The target was the bacterial tRNA threonylcarbamoyladenosine biosynthesis protein TsaB.

Target sequence: MKLLALETATEACSAAVWIDGAVFECYELAPRRHAALILPMIEMVLAEAGLTIHQLDALAVGRGPGAFTGVRIAIGVVQGMAFASDLPVAPISTLAALALGTARETGQTRIAAALDARMGEVYWGTWAVTDEATQWLAEEQVCAPSQVTAPPGEWFGAGSGWTTYSQILSQRLIASGWKGDCYPRAGDVARLAADPGRRSEWLTAEQVRPVYLRNQVVSRS

Starting minibinder sequence: SLKDLMAEILKEHGFDAEDIKIFNEDDTPVSYVYFKDKDSGKVYLVFYDFENDDPEEAFHLFDFDK

The two are predicted to dock like this:
């Protein structure tokens, strides 16, 4: 199986190709440059993998939650590519990709992912990580850090929400530690999308939607 | 229309475009544009930024046959 994945919902921008367990990734921490960088990155990872887009079986996208403009960039690009190539799209939680990547880097298996959602809130989810699969243990939330919930047990914190709110978050759960400079990566979007158990979640270009969790853009500005 | 504007921009870049479809057109000065070039018959996806004066960052083309 051959997948092309992209992730632009945070300060990081990346594209990756997954070929039967091997990952080719282009990654940059590039705030405010995602729109200009993502197509060149896709070209680079396809060339590195020795693939054309016509050789892919599916696309994969970090569908949020995350920065509003960044999520829309990912969705727009993947819609355009899926439309042009007639490929299905695996929609992947940005928080799940963050959790998987953090688990790979640290060896931790119970991840409490938090992204700074601005306005005193976090995007939040708790994930059990086994091999290259994630199992979420509660629904994704957008809420104040004092209102997050986690199942019993010890959790390792991942993401920018922990940099900003580690003291508050550590009062809500038993934290084994945390790493705030973890970002979701397209390679981990691809790894999650490659799970055969996710095939029923694959969408057409027209069906792909961002997940914002926060519905306040028009009515509160 | 935005499609007419994009057709003119694409012509300035050497493409006689048809079947134009625009993605991500609301809320931002950037667009992802699918089109078919009449002369070559090839399809492309193009990033265009209406507010960026740097030509290397304002226009990027993805060739589906490359």
């Amino acid at each position: 199986m051959k997948l092309l994945a992209l992730e632009t919902a945070t300060e990081a921008c990346s594209a990756a190709v997954w070929i039967d367990g091997a990952v080719f990734e282009c990654y940059e921490l590039a705030p405010r440059r995602h729109a200009a960088l993502i197509l060149p990155m896709i070209e680079m990872v396809l060339a590195e993998a020795g693939l054309t887009i016509h050789q892919l079986d599916a696309l994969a996208v970090g569908r949020g939650p995350g920065a509003f403009t960044g999520v829309r960039i990912a969705i727009g690009v993947v819609q355009g590519m899926a439309f042009a190539s007639d490929l299905p799209v695996a929609p992947i939680s940005t928080l799940a990709a963050l959790a998987l990547g953090t688990a790979r880097e640290t060896g931790q298996t119970r991840i409490a992912a938090a992204l700074d959602a601005r306005m005193g809130e976090v995007y939040w989810g708790t994930w059990a990580v086994t091999d290259e699969a994630t199992q979420w243990l509660a629904e994704e939330q957008v809420c104040a850090p004092s209102q997050v919930t986690a199942p019993p047990g010890e959790w390792f914190g991942a993401g920018s929400g922990w940099t900003t709110y580690s003291q508050i978050l550590s009062q809500r759960l038993i934290a084994s530690g945390w790493k705030g400079d973890c970002y979701p990566r397209a390679g981990d979007v691809a790894r999650l999308a490659a799970d055969p158990g996710r095939r029923s979640e694959w969408l057409t270009a027209e069906q792909v939607r961002p997940v914002y969790l926060r519905n306040q853009v028009v009515s509160r500005s | 229309s935005l499609k007419d504007l994009m057709a003119e921009i694409l012509k300035e870049h050497g493409f006689d475009a048809e079947d134009i479809k625009i993605f991500n057109e609301d809320d931002t000065p950037v667009s992802y544009v699918y089109f078919k070039d009449k002369d070559s018959g090839k399809v492309y996806l193009v990033f265009y930024d209406f507010e960026n004066d740097d030509p290397e960052e304002a226009f990027h083309l993805f060739d589906f046959d490359k």

All structures and effects described here came from computation, and none was measured experimentally.

In the first trial, the binder substitution F64H was predicted to strongly disfavour interaction with the target. In the starting design, which remained the reference, loop residue F64 rested against the target's I53, M81 and A84 and made a backbone hydrogen bond to its H54. The variant could not be placed on the target with confidence, so it is only an inference that polar histidine suited this hydrophobic patch poorly.

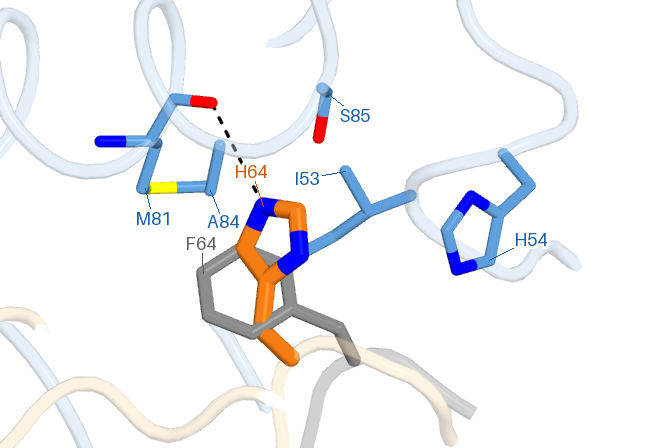
F64H is shown near target residues I53, H54, M81, A84 and S85, with the old side chain gray, the new one orange and the target's residues blue. Each close-up shows one of several predicted models, with close polar atoms joined by dashes; the description keeps to bonds found in a majority of the models.

Relative to the reference, D16N made the modelled interaction weaker. The substitution removed a negative charge from a binder loop, but neither residue had a steady contact with the target, so the contacts did not explain the loss.

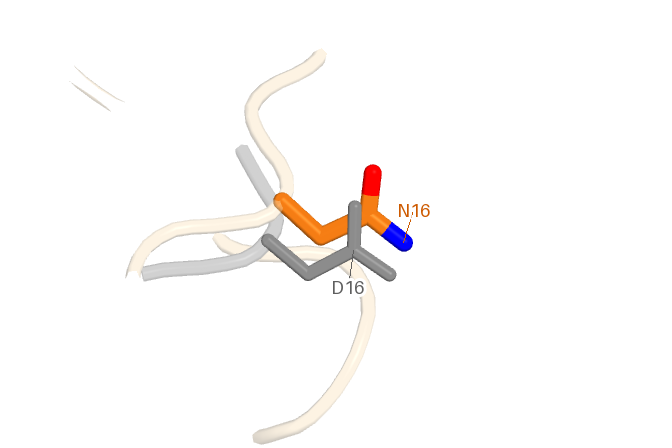
D16N is shown with no target residue close enough to be drawn.

When introduced together, F64I/D65N impaired predicted binding. Binder I64 kept the backbone hydrogen bond to target H54 and the contact with A84, but no longer packed against I53 or M81. Binder N65 only grazed H54, to which D65 had hydrogen bonded. Other contacts shifted too, and the salt bridge from binder D26 to target R72 was lost. Either substitution could have been responsible, and neither was kept.

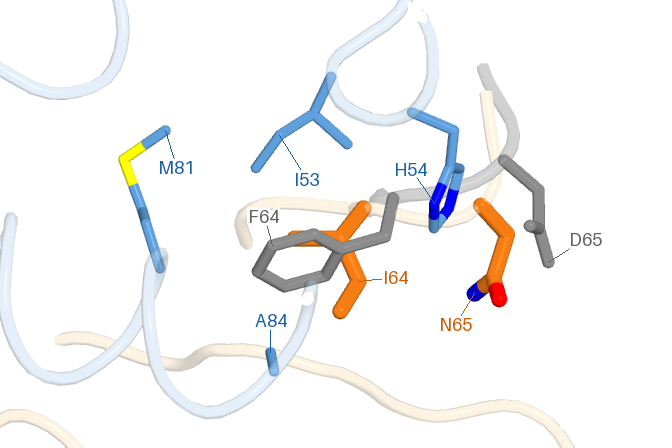
F64I/D65N is shown with target residues I53, H54, M81 and A84.

The Y32V variant was expected to leave the binder better able to bind the target. On the binder's first strand, Y32 had hydrogen bonded to the backbone of target A35 and touched L39, I73 and V77. The smaller valine sat against G76 and V77 of a target helix. Meanwhile, binder F47 gained target I73 and V77, and binder T28 reached target R72, though a few contacts elsewhere disappeared. A compact side chain suited to a strand may have let its neighbours settle against the helix, outweighing the lost hydrogen bonding. This variant became the reference.

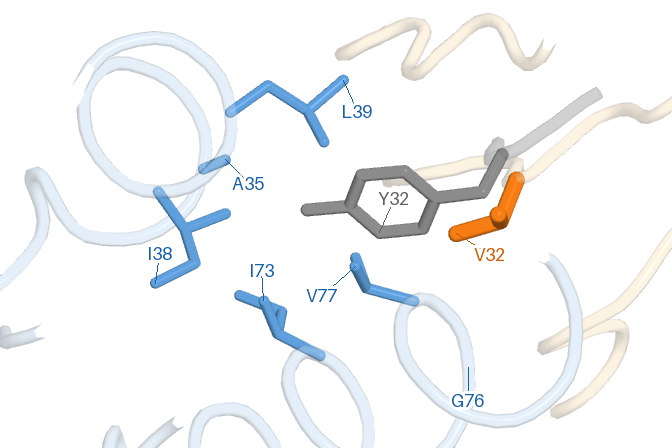
Y32V is shown with target residues A35, L39, I73, G76 and V77.

With F64H placed on this new reference, interaction was computed to be disfavoured. Binder H64 kept the backbone hydrogen bond to target H54, touched I53, A84 and S85, and added a hydrogen bond to S85. It lost target M81, however, and binder F23 and F62 also gave up some packing. The new polar bond apparently did not repay the lost hydrophobic contact, and F64 stayed.

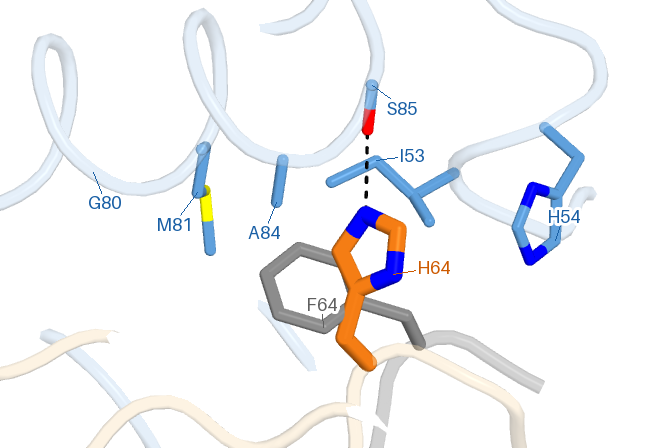
F64H is shown with target residues I53, H54, M81, A84 and S85.

Compared with the reference, F23L made the predicted interaction much weaker. The ring of binder loop residue F23 had lain across target G76, Q79, G80 and F83, where the glycines leave a flat stretch of helix. Leucine only brushed G76, Q79 and G80, and binder V32 and F62 lost contacts as well. Poor coverage of this surface may have loosened the wider interface, and the substitution was dropped.

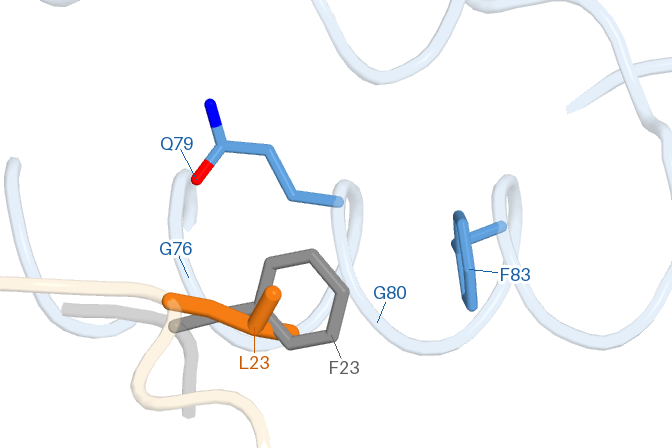
F23L is shown with target residues G76, Q79, G80 and F83.

Introducing V43T/H60Q improved modelled binding. On the binder's third strand, H60 had touched target A36, whereas Q60 also reached L39 and P40. Binder position 43, on the second strand, had no steady target contact before or after. Elsewhere, binder E57 formed a salt bridge with target R33, and binder L45 met target V77. Flexible glutamine plausibly followed the helix surface better than a rigid ring, but neither substitution was tested alone. Both were carried into the new reference.

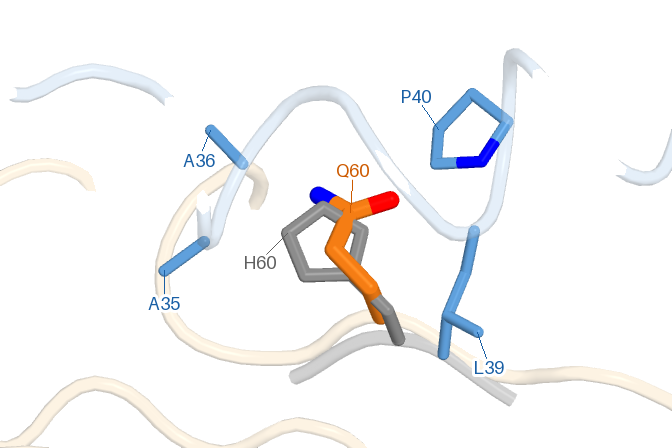
H60Q is shown with target residues A35, A36, L39 and P40.

The L61H/K66Y variant was predicted to leave the binder less able to bind, and was set aside. Binder position 61, on the third strand, skimmed target L39 and as histidine also skimmed E43. At the binder's end, K66 had lightly touched target E43 and T52, while tyrosine brushed only T52. Such marginal contacts offered no clear reason for the decline.

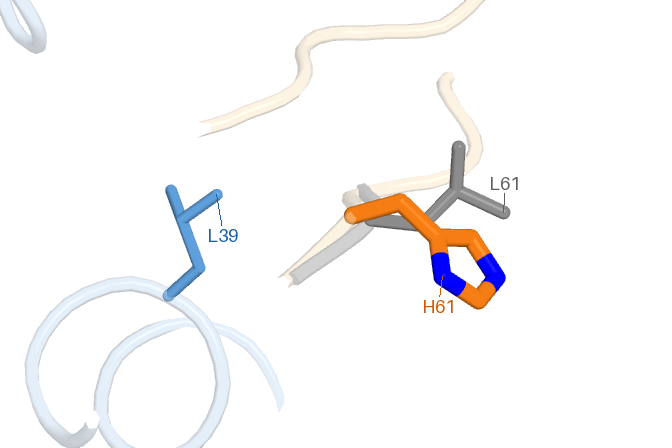
L61H is shown with target residue L39.

Under the F47V variant, interaction with the target was computed to be favoured. On the binder's second strand, F47 had spanned target A35, I38, L39, I73 and V77, of which valine retained only A35 and L39. In exchange, binder V30 packed against target A35 and I73, and binder T28 reached target F68. As at position 32, removing a bulky ring seems to have let other residues fit better, so a residue's own contacts can be a poor guide to its worth. F47V joined the reference.

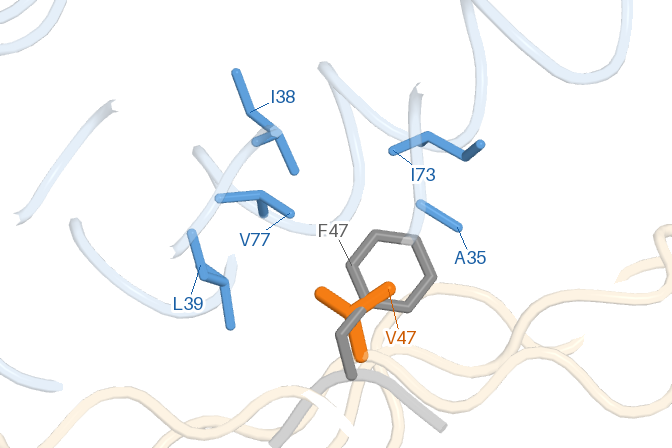
F47V is shown with target residues A35, I38, L39, I73 and V77.

Relative to that reference, K66L made the predicted interaction neither stronger nor weaker. The binder's terminal lysine had grazed target T52, and leucine grazed T52 and I53. A hydrophobic side chain usually helps when it becomes buried, and this one was probably too peripheral. K66 was retained.

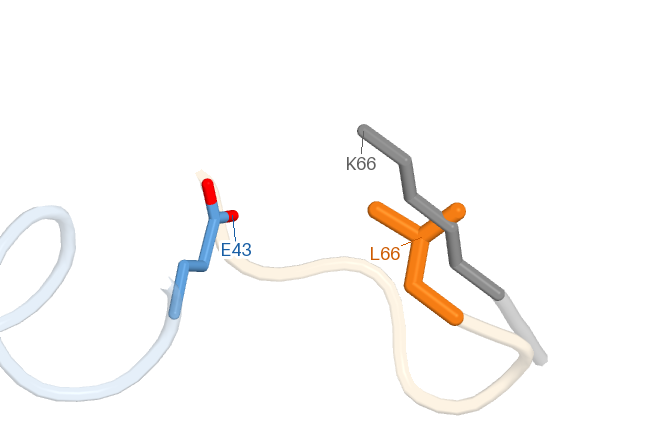
K66L is shown with target residue E43.

When introduced into the binder, E57D had no appreciable effect on modelled binding. Both acidic loop residues formed a salt bridge with target R33 and rested against A36. The loop apparently accommodated a shorter side chain of the same charge, and the reference was unchanged.

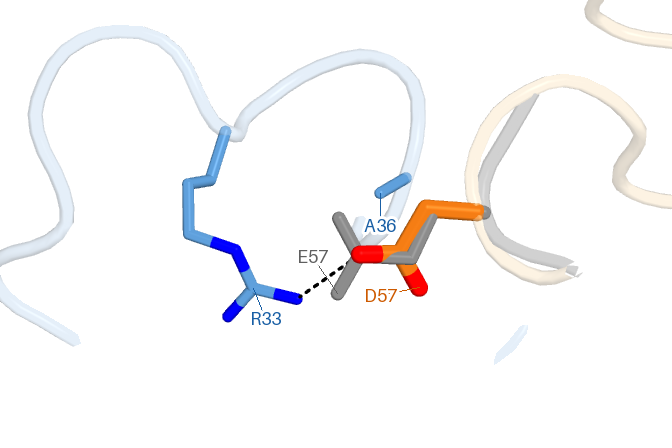
E57D is shown with target residues R33 and A36.

The Y34F variant was expected to leave the binder about as able to bind as before. From the binder's first strand, either ring packed against target F83 and A84, suggesting that the tyrosine hydroxyl contributed little. Y34 stayed in place.

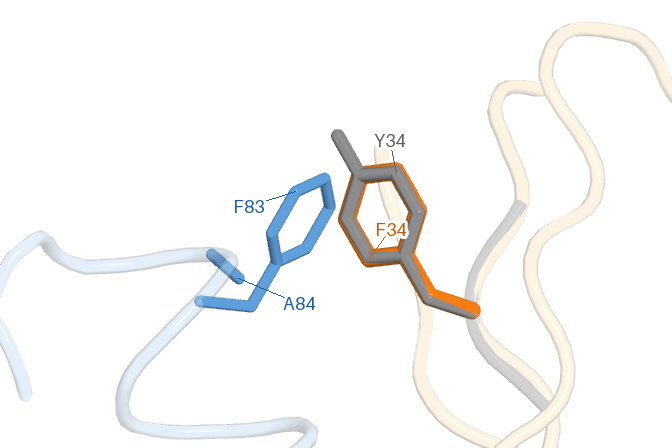
Y34F is shown with target residues F83 and A84.

Under F23I/L61M, the predicted interaction was essentially unaffected. Binder I23 lost target F83 but still packed against G76, Q79 and G80, while binder M61, like leucine, only skimmed target L39 and E43. An aromatic ring thus seemed dispensable at position 23 provided the glycine surface stayed covered. Isoleucine branches nearer the backbone than leucine, which might explain the contrast with F23L, although the reference and the accompanying substitution also differed. The pair was not adopted.

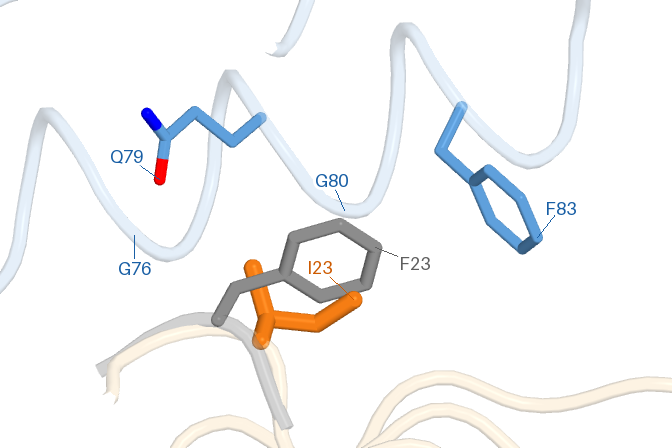
F23I is shown with target residues G76, Q79, G80 and F83.

Against the reference, V30I/K36R made the computed interaction no stronger and no weaker. Both were conservative changes on the binder's first strand. I30 touched target A35 and I73 just as valine had, and position 36 still had no steady target contact. Binder D49 lost its contact with target A35. The extra bulk brought no evident benefit, and neither substitution was kept.

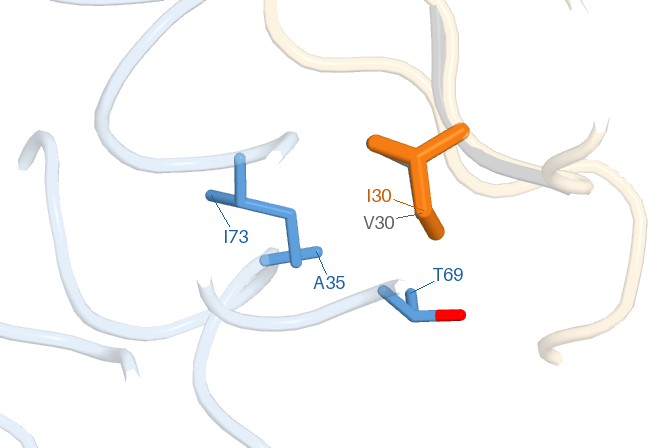
V30I is shown with target residues A35, T69 and I73.

Introducing F64L left predicted binding about the same. Binder L64 preserved the backbone hydrogen bond to target H54 and the packing against M81 and A84, although both it and binder F62 lost target I53. Of the replacements tried here, only leucine was seen to keep M81, which suggests that hydrophobic contact with that residue mattered more than aromaticity. The reference kept F64.

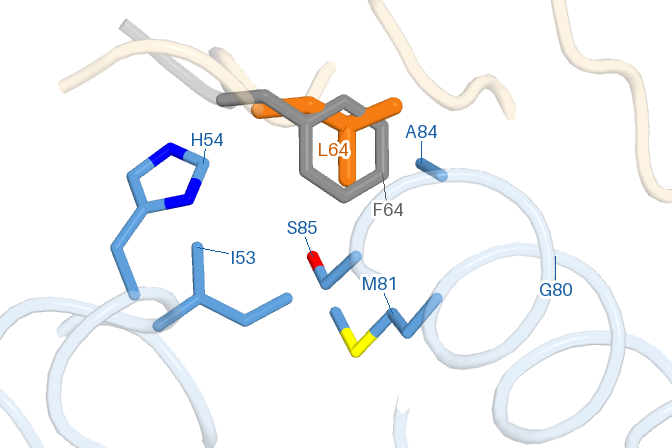
F64L is shown with target residues I53, H54, M81 and A84.

The K21I variant was predicted to leave the binder just as able to bind, and was not carried forward. Either side chain in this binder loop leaned on target F83. The hydrocarbon portion of lysine probably already supplied what isoleucine could offer.

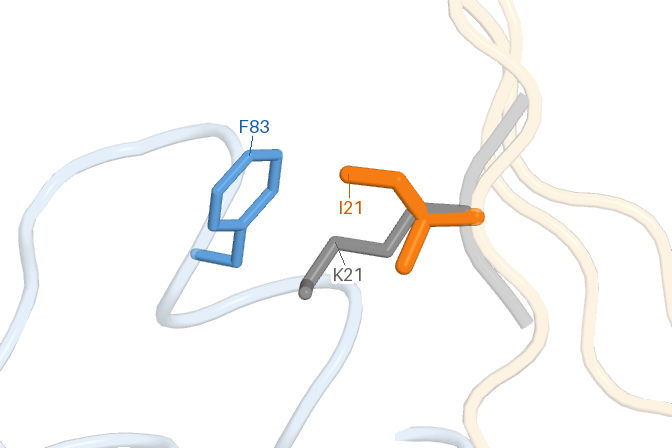
K21I is shown with target residue F83.

The best design overall carried Y32V/V43T/F47V/H60Q. It was predicted to bind far better than the starting design, and its interface was modelled with confidence.

Final sequence: SLKDLMAEILKEHGFDAEDIKIFNEDDTPVSVVYFKDKDSGKTYLVVYDFENDDPEEAFQLFDFDK

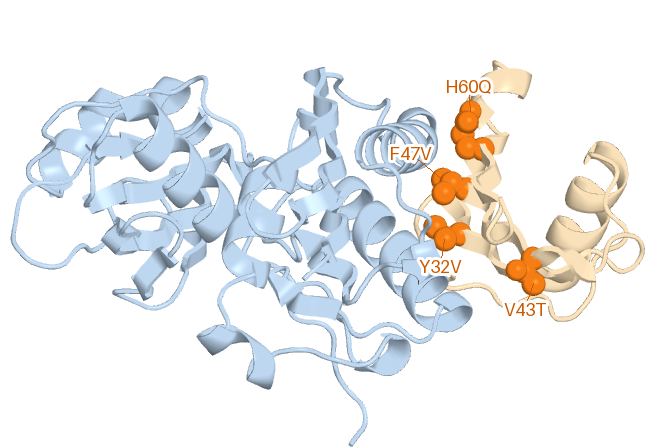
The whole final complex is shown with the target pale blue, the binder pale orange and the side chains that differ from the start as orange spheres.

For this target, the predictions favoured a binder that laid compact, nonpolar strand residues against the helices. Valine was preferred to the original aromatic residues at binder positions 32 and 47, which together with V30 and L45 covered target A35, L39 and the helix face from I73 to M81. Larger hydrophobic residues surrounded this core. Binder position 23 took phenylalanine or, in a paired substitution, isoleucine over target G76 and G80, position 34 took either tyrosine or phenylalanine beside target F83, and position 64 took phenylalanine or leucine against target M81 and A84. Binder F62 packed broadly but was never varied.

Among the polar residues, the favoured design had glutamine at binder position 60, introduced alongside T43, and acidic residues facing the target's arginines: D26 opposite R72, and E57, or equally aspartate, opposite R33. The predictions argued against histidine at binder position 64, leucine at 23 and asparagine at 16, and against the pairs F64I/D65N and L61H/K66Y. Overall, they appeared to favour a close hydrophobic fit across the whole surface over extra bulk or an individual hydrogen bond.